User: The target is galactosyldiacylglycerol synthase from Xanthomonadales.

Target sequence: MSIRLTEKDTGRTLGTISQEDFQLLVGHMEEESSTDQDYYVEHTAIDALEALGASAGFVTLLRNAVGESEGIDVVWAEA

Starting minibinder sequence: RQYQNALLAIVRQGGVLTEEQRVEFQRKIRRAIRTSEVFRRALIEILARTKSPIERATIERIIAKIEERIRELQRMQ

The predicted pose of the binder on its target:
């Protein structure tokens, strides 16, 4: 099963990621709240994901998507 | 700061923040803080199991960045 990531405000498709990478992104939120399907991704979050074991492809995808901005809102759906 | 810049852009356009815009801005701030706290806790847990001095230093640096980011976000509330 693959997960499609899209930038919320633009509708830009960022790519698809594995279930394992998806769980790193959202798995920690299951204990907090699951009412929102968006996630603010900034460079510090990407660094954290890399340290937590996210794949190089996922890290690169996110870094390219954030680019020179401070961060982006990302939404997800099963592909 | 993306949240701050969005607020400033509205004011620069001569606009007044609607109640909806103000609520949305604060919602994004609270969410960013919660997300940062979650990652901080997870990294502290990884740090406790990390022995390599180089890897520990890398994780500590990321934690410090997250803690500074949380303080910035709290100032925007």
């Amino acid at each position: 099963m693959s997960i499609r990531l899209t930038e919320k405000d633009t509708g830009r498709t960022l790519g698809t990621i594995s279930q394992e990478d998806f769980q790193l992104l959202v798995g920690h939120m299951e204990e907090e709240s699951s009412t929102d399907q968006d996630y603010y991704v900034e460079h510090t979050a990407i660094d954290a994901l890399e340290a937590l074991g996210a794949s190089a492809g996922f890290v690169t995808l996110l870094r390219n998507a954030v680019g020179e901005s401070e961060g982006i809102d990302v939404v997800w759906a099963e592909a | 700061r993306q949240y701050q810049n969005a607020l400033l852009a509205i004011v620069r356009q001569g606009g007044v923040l609607t109640e909806e815009q103000r609520v949305e801005f604060q919602r994004k701030i609270r969410r960013a803080i919660r997300t940062s706290e979650v990652f901080r806790r997870a990294l502290i847990e990884i740090l406790a199991r990390t022995k390599s001095p180089i890897e520990r230093a890398t994780i500590e640096r990321i934690i410090a960045k997250i803690e500074e980011r949380i303080r910035e976000l709290q100032r925007m509330q």

Advisor: All structures and outcomes here are computed by a structural model, so they are plausible predictions that no measurement has verified.

User: With the starting binder as the baseline, what do p.Arg31Glu and p.Arg34Asp do together?

Advisor: Predicted affinity is far lower. In the baseline, both arginines reach from helix 2 to an acidic stretch of the target. Arg31 forms salt bridges with target Asp36 and Asp38 and a hydrogen bond to the Asp38 backbone, while Arg34 pairs with target Glu32. The new design has no reliable pose, but placing negative charges opposite these carboxylates probably turns attraction into repulsion.

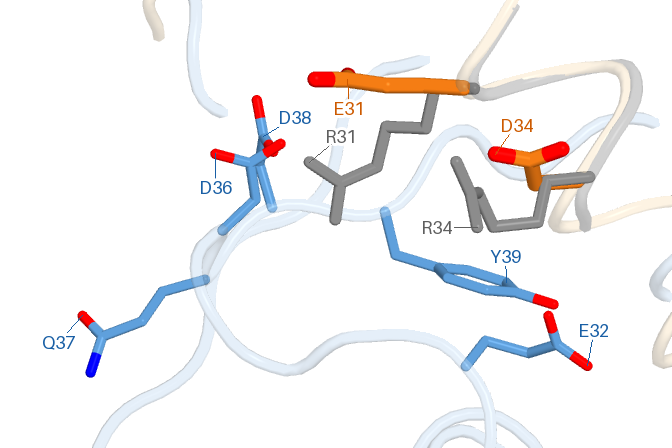
The swaps p.Arg31Glu and p.Arg34Asp are overlaid on the baseline pose, with old side chains gray, new ones orange and target residues, including Glu32, Asp36 and Asp38, blue. Dashes in these pictures mark polar contacts in a single prediction; the text counts only contacts that most of the models share.

User: What about p.Arg31Lys with p.Leu43Trp?

Advisor: This design is predicted to bind much more weakly, and its placement is uncertain. Lysine keeps the charge of Arg31 but lacks its broad, hydrogen-bonding guanidinium group. Leu43, also on helix 2, rests against target Ala48 and Leu52, where tryptophan may be too bulky. Either swap could be responsible.

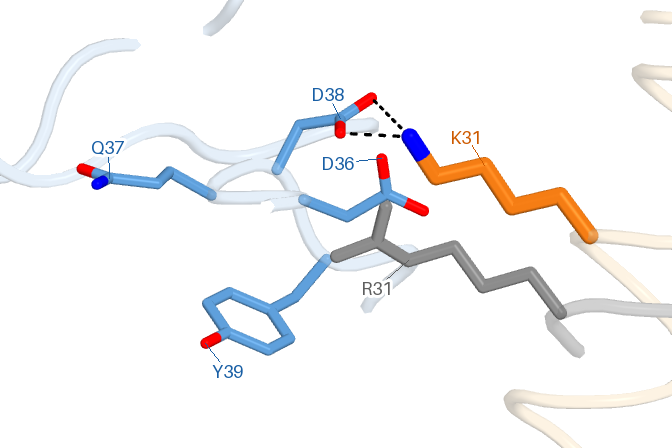
The swap p.Arg31Lys is shown with target Asp36, Gln37, Asp38 and Tyr39.

User: How does p.Ser36Thr fare?

Advisor: Predicted affinity is about the same, so the baseline stays. Serine and threonine both only graze target Glu42 from helix 2. Binder Ile66 gains a contact with target Thr44, with no evident benefit.

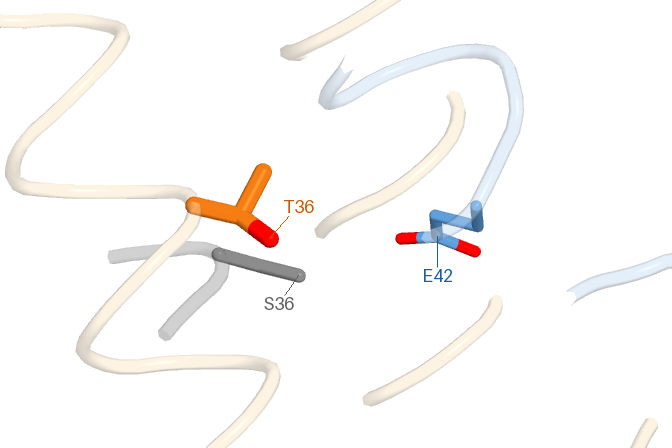
The swap p.Ser36Thr appears beside target Glu42.

User: On helix 3, what happens with p.Ile62Trp and p.Arg69Val?

Advisor: The pair gives far lower predicted affinity. In the baseline, Ile62 lies against target Asp47 and Arg69 forms a salt bridge with target Glu42. Valine cannot keep that bridge, and tryptophan may crowd the target's helix, though there is no dependable pose to support either explanation.

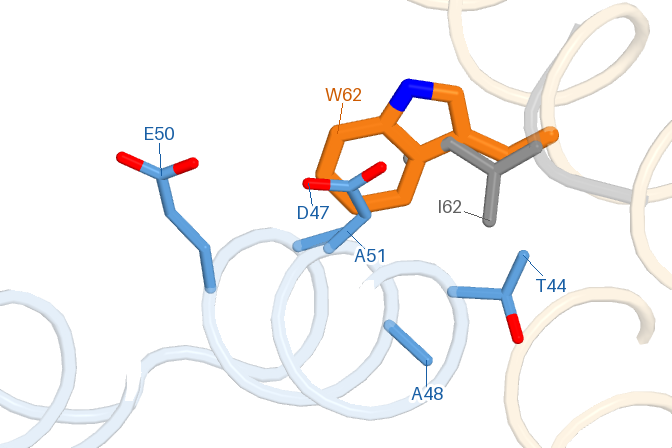
The swap p.Ile62Trp is overlaid on the baseline pose near target Thr44, Asp47, Ala48 and Ala51.

User: And p.Arg27Glu with p.Phe39Val?

Advisor: The binder is predicted to bind far more weakly, with no clear placement. Both positions are on helix 2. Arg27 sits at the fringe of target Asp36 and Asp38, which could repel a glutamate. Phe39 nestles into a largely nonpolar patch formed by target His28, Ala45, Ala48, Leu49 and Leu52. Valine would cover less of it and suits a helix less well, but the effects of the swaps cannot be separated.

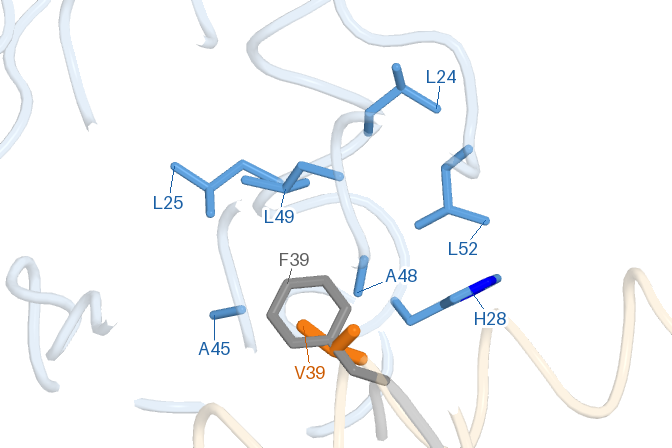
The swap p.Phe39Val is shown among target His28, Ala45, Ala48, Leu49 and Leu52.

User: What comes of p.Ile62Pro plus p.Arg69Ile?

Advisor: Predicted affinity is much lower, and no trustworthy pose emerges. Isoleucine has no charge to offer target Glu42, and proline probably distorts helix 3 where it meets target Asp47. Both designs that remove Arg69 also change Ile62, so neither reveals the value of the salt bridge alone.

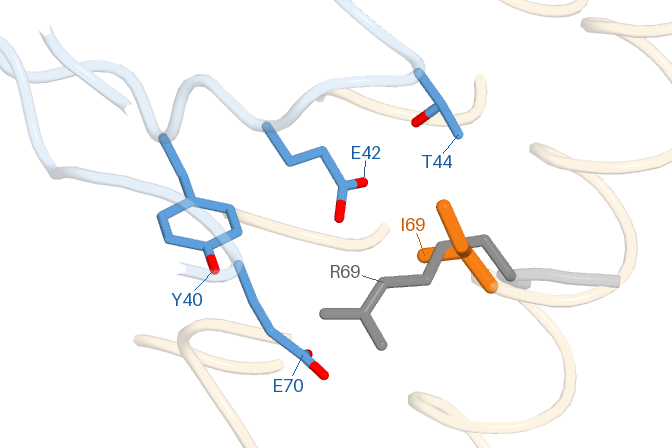
The swap p.Arg69Ile is overlaid on the baseline pose near target Tyr40, Glu42, Thr44 and Glu70.

User: Suppose the swaps are p.Arg34Lys and p.Ile62Trp.

Advisor: That design is also predicted to bind much more weakly, and it cannot be placed reliably. Lysine could in principle preserve the salt bridge from Arg34 to target Glu32, so suspicion falls on the bulky tryptophan next to target Asp47. That remains an inference, since Trp62 again comes with another swap.

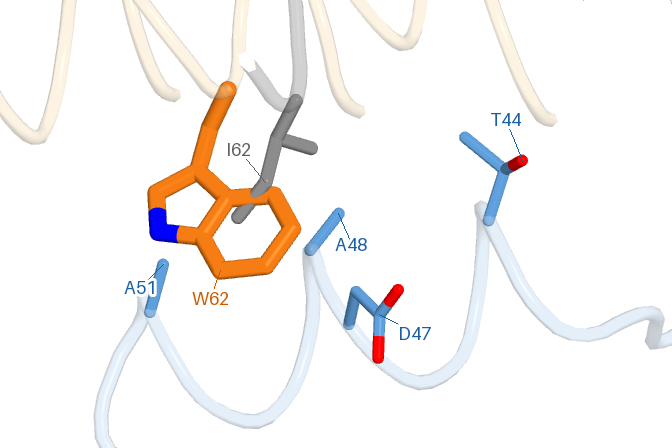
The swap p.Ile62Trp appears with target Thr44, Asp47, Ala48 and Ala51.

User: What does p.Phe39Gln do alone?

Advisor: It leaves predicted affinity essentially unchanged and is not kept. Glutamine holds on to target Ala48 and Leu52 but gives up the ring's contacts with His28, Ala45 and Leu49. The binder shifts, bringing its Leu43 against target Ala51 and its Glu24 near the similarly charged target Asp38. The aromatic ring thus seems replaceable, perhaps because the new packing compensates.

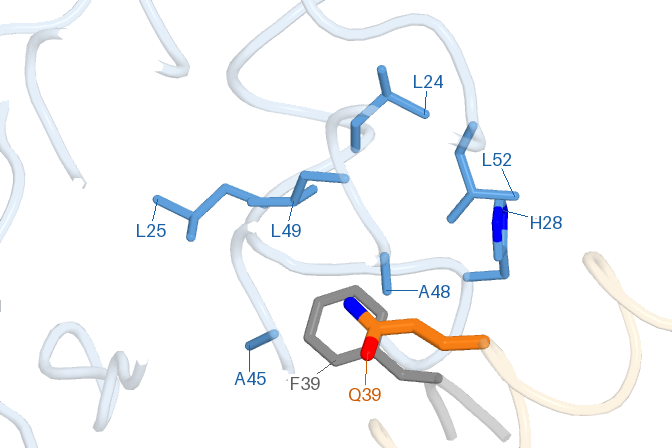
The swap p.Phe39Gln is shown with target His28, Ala45, Ala48, Leu49 and Leu52.

User: How about p.Arg1Asn with p.Phe39Glu?

Advisor: Predicted affinity is lower. In the binder's opening loop, Asn1 retains the backbone hydrogen bond to target Glu70 but loses the arginine's packing against it. Glu39 only skims target Ala45 and Ala48, and a charge is probably less welcome on this patch than neutral glutamine. The pose also moves, setting like charges close together: binder Glu24 by target Asp36, and binder Lys28 by target Lys8. Both swaps may contribute.

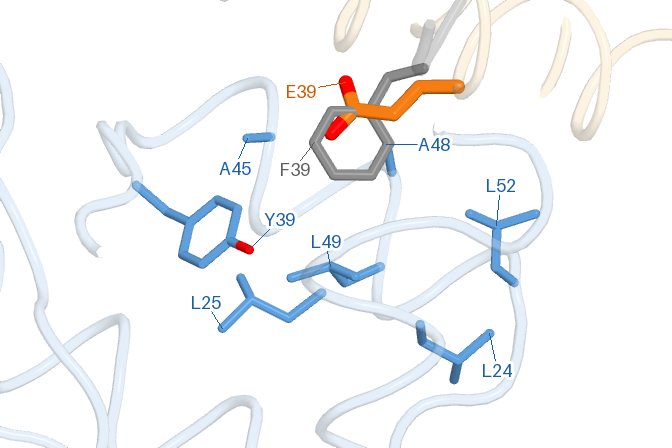
The swap p.Phe39Glu appears near target Ala45, Ala48, Leu49 and Leu52.

User: What is the effect of p.Tyr3Leu on helix 1?

Advisor: The design is predicted to bind about as tightly as the baseline, which stands. Tyr3 leans on target Tyr40, whereas leucine finds no lasting contact, suggesting that this aromatic pairing adds little.

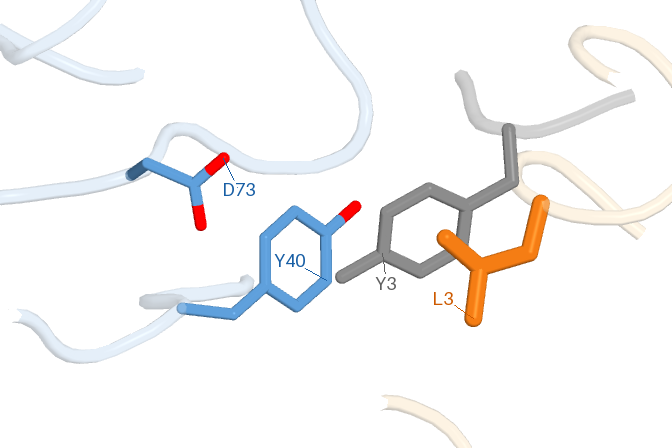
The swap p.Tyr3Leu is shown with target Tyr40 and Asp73.

User: And p.Thr35Ser together with p.Ser36His?

Advisor: Predicted affinity is higher, and this design becomes the baseline. On helix 2, Ser35 keeps the threonine's contact with target Tyr39, adds a hydrogen bond to it and also meets target His28. His36 lies against target Glu42 and Thr44, where serine hardly reached Glu42. Elsewhere, binder Leu43 gains target Ala51 and binder Tyr3 leaves target Tyr40. A smaller hydroxyl side chain beside a larger polar ring seems to fit this surface more closely, though the credit belongs to the pair.

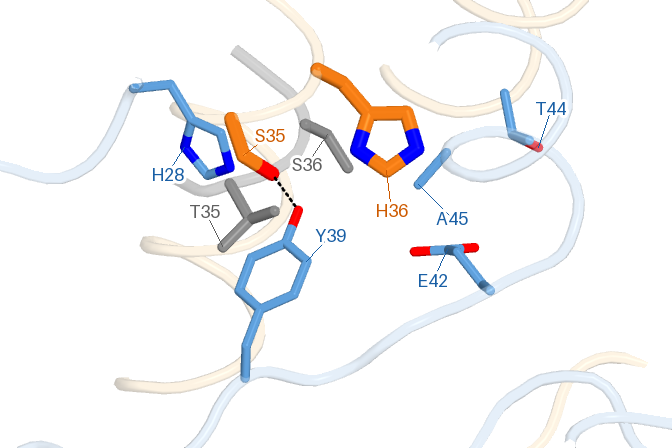
The swaps p.Thr35Ser and p.Ser36His appear with target His28, Tyr39, Glu42 and Thr44.

User: What does p.Ile66Val do to this baseline?

Advisor: There is no real change in predicted affinity, so Ile66 stays. From helix 3, isoleucine brushes target Thr44 and Ala48, while valine settles against Thr44. A salt bridge between binder Arg27 and target Asp36 is lost, possibly offsetting the closer fit.

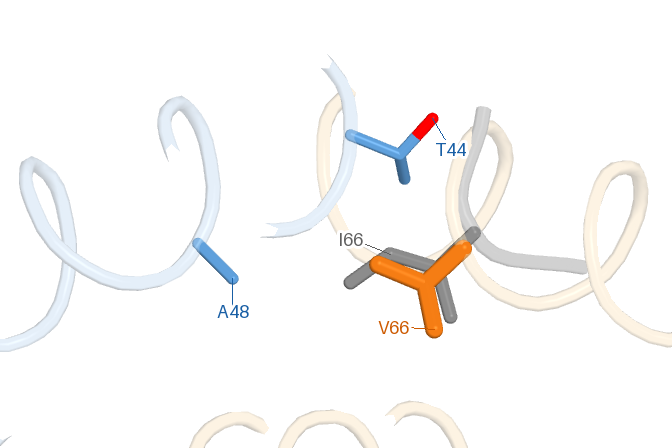
The swap p.Ile66Val is shown beside target Thr44 and Ala48.

User: What about p.Gln2Asn in the opening loop?

Advisor: With this swap the binder is predicted to bind more tightly, and it is carried forward. Gln2 has no stable partner, but Asn2 forms hydrogen bonds with target Asp9 and Asp73. Binder Asn5 also gains hydrogen bonds to target Tyr40 and the backbone of Gly71. The same amide on a shorter side chain apparently lines up better with the carboxylates and helps seat this end of the binder.

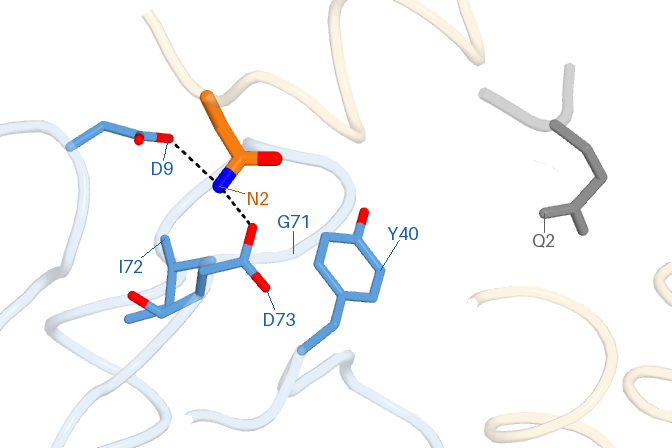
The swap p.Gln2Asn is shown with the old binder overlaid on the new pose, near target Asp9, Tyr40, Gly71 and Asp73.

User: How do p.Arg34Met and p.Leu43Phe fare?

Advisor: They make predicted affinity far lower and leave the pose unresolved. In the current baseline, Arg34 forms a salt bridge with target Glu30, which methionine cannot do. Leu43 fits against target Ala48, Ala51 and Leu52. An aromatic ring may be too large there, as suspected for tryptophan, but both of those designs also replace an arginine.

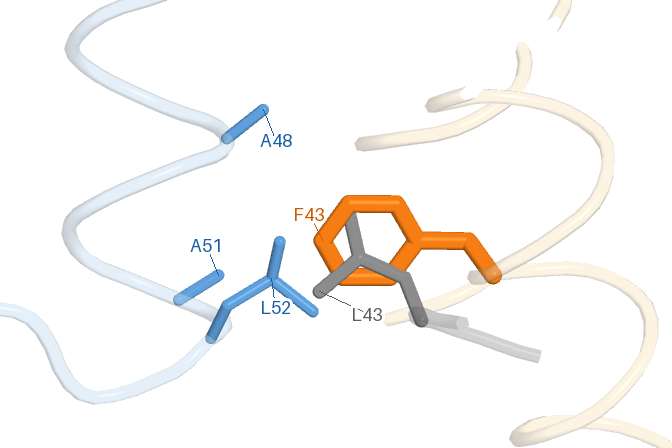
The swap p.Leu43Phe appears with target Ala48, Ala51 and Leu52.

User: What happens with p.Lys28Arg and p.Ile46Leu, both on helix 2?

Advisor: The design has higher predicted affinity, and both swaps join the baseline. Arg28 keeps the lysine's salt bridge to target Asp73, although it comes close to the positive target Lys8. Leu46 only brushes target Ala51 and Leu52, whereas isoleucine rested against Leu52. Binder Ala42 now meets that leucine, while binder Leu43 loses target Ala51 and binder Tyr3 loses a backbone hydrogen bond to target Asp9. These mixed changes do not clearly explain the gain.

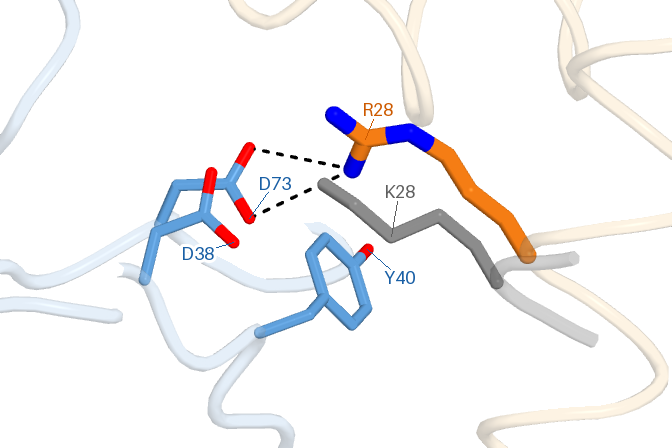
The swap p.Lys28Arg is shown with target Asp38, Tyr40 and Asp73.

User: And p.Val38Thr?

Advisor: This design is predicted to bind more tightly and takes over as the baseline. Threonine resembles valine in shape and sits against target His28 from helix 2 just as valine did. The new contact is elsewhere, as binder Arg31 adds packing and a salt bridge with target Glu31. A hydroxyl may suit this polar edge better than a methyl, or the benefit may be indirect.

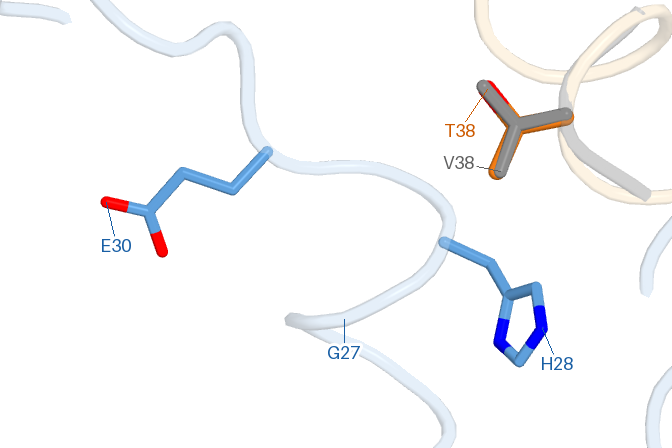
The swap p.Val38Thr appears near target Gly27, His28 and Glu30.

User: What do p.Arg28Pro and p.Arg31Met do?

Advisor: Predicted affinity is far lower. Pro28 loses the salt bridge to target Asp73 and probably strains helix 2. Met31 lies along target Glu30, Glu31 and Glu32, without the arginine's bridges to Glu31 and Asp36 or its hydrogen bond to the Asp38 backbone. Binder Arg27 gains a bridge to target Glu32, and binder Arg34 and Ser35 pick up contacts with target Glu30. On helix 1, however, Asn5 no longer packs against target Tyr40 and Arg12 loses its bridge to target Glu70.

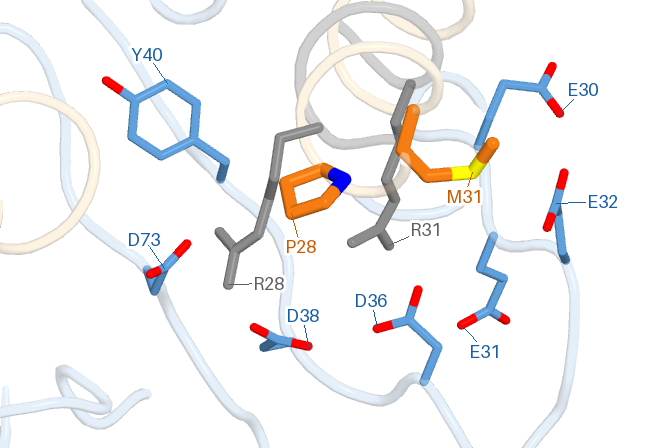
The swaps p.Arg31Met and p.Arg28Pro are shown with target Glu30, Glu31, Glu32, Asp36, Asp38 and Asp73.

User: What about p.Arg31Asn alone?

Advisor: It is predicted to bind more weakly, so Arg31 stays. Asparagine touches target Glu30 and hydrogen-bonds to the backbone of target Glu31, but the arginine's salt bridges are gone. Binder Arg27 trades its bridge to target Asp36 for packing against Glu32, and binder Ser35 bonds to the target's Glu30 backbone. Farther off, binder Asn2 loses its bond to target Asp9, and binder Asn5 its packing against target Tyr40. A long, positive side chain at position 31 appears to keep the wider interface aligned.

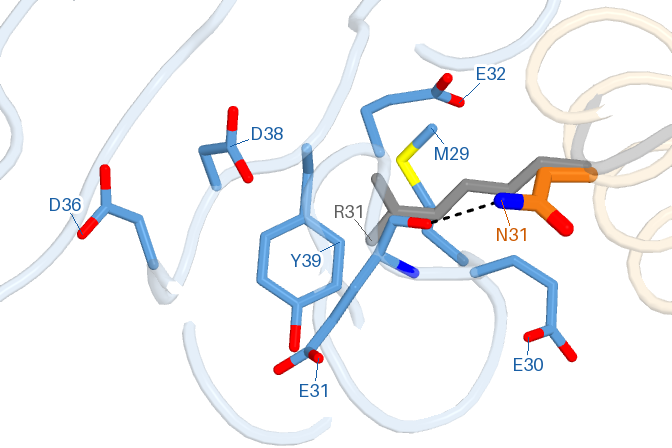
The swap p.Arg31Asn appears with target Glu30, Glu31, Glu32, Asp36 and Asp38.

User: Which design is best overall?

Advisor: It is the one combining p.Gln2Asn, p.Lys28Arg, p.Thr35Ser, p.Ser36His, p.Val38Thr and p.Ile46Leu. Its predicted affinity is far higher than the starting binder's, and its interface is modelled with confidence.

Final sequence: RNYQNALLAIVRQGGVLTEEQRVEFQRRIRRAIRSHETFRRALIELLARTKSPIERATIERIIAKIEERIRELQRMQ

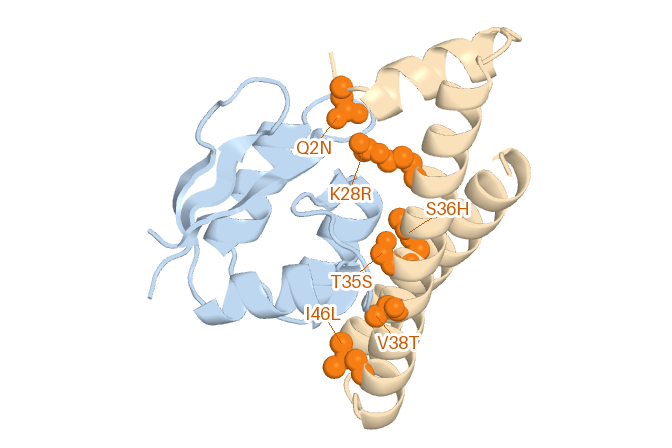
The whole final complex is shown with the target pale blue, the binder pale orange and the side chains that differ from the start as orange spheres.

User: What does this target want from a binder?

Advisor: The predictions favor positive side chains facing the target's acidic residues. The clearest case is binder Arg31, which reaches target Glu31, Asp36 and the Asp38 backbone. Binder Arg12, Arg27, Arg28, Arg34, Lys65 and Arg69 supply further salt bridges, though their individual worth is not established.

They also favor well-fitted polar groups on the binder: Asn2 by target Asp9 and Asp73, Thr38 by target His28, and the pair Ser35 and His36, which end up against target Met29, Glu42 and Thr44. Binder Phe39, Ala42 and Leu43 cover the nonpolar patch around target Ala48 and Leu52, with glutamine tolerated at position 39.

The predictions disfavor removing Arg31. On the less certain evidence of paired swaps, they also argue against acidic residues at binder positions 27, 34 and 39, valine at 39, uncharged residues at 34 and 69, aromatic bulk at 43 and 62, and proline within the contacting helices.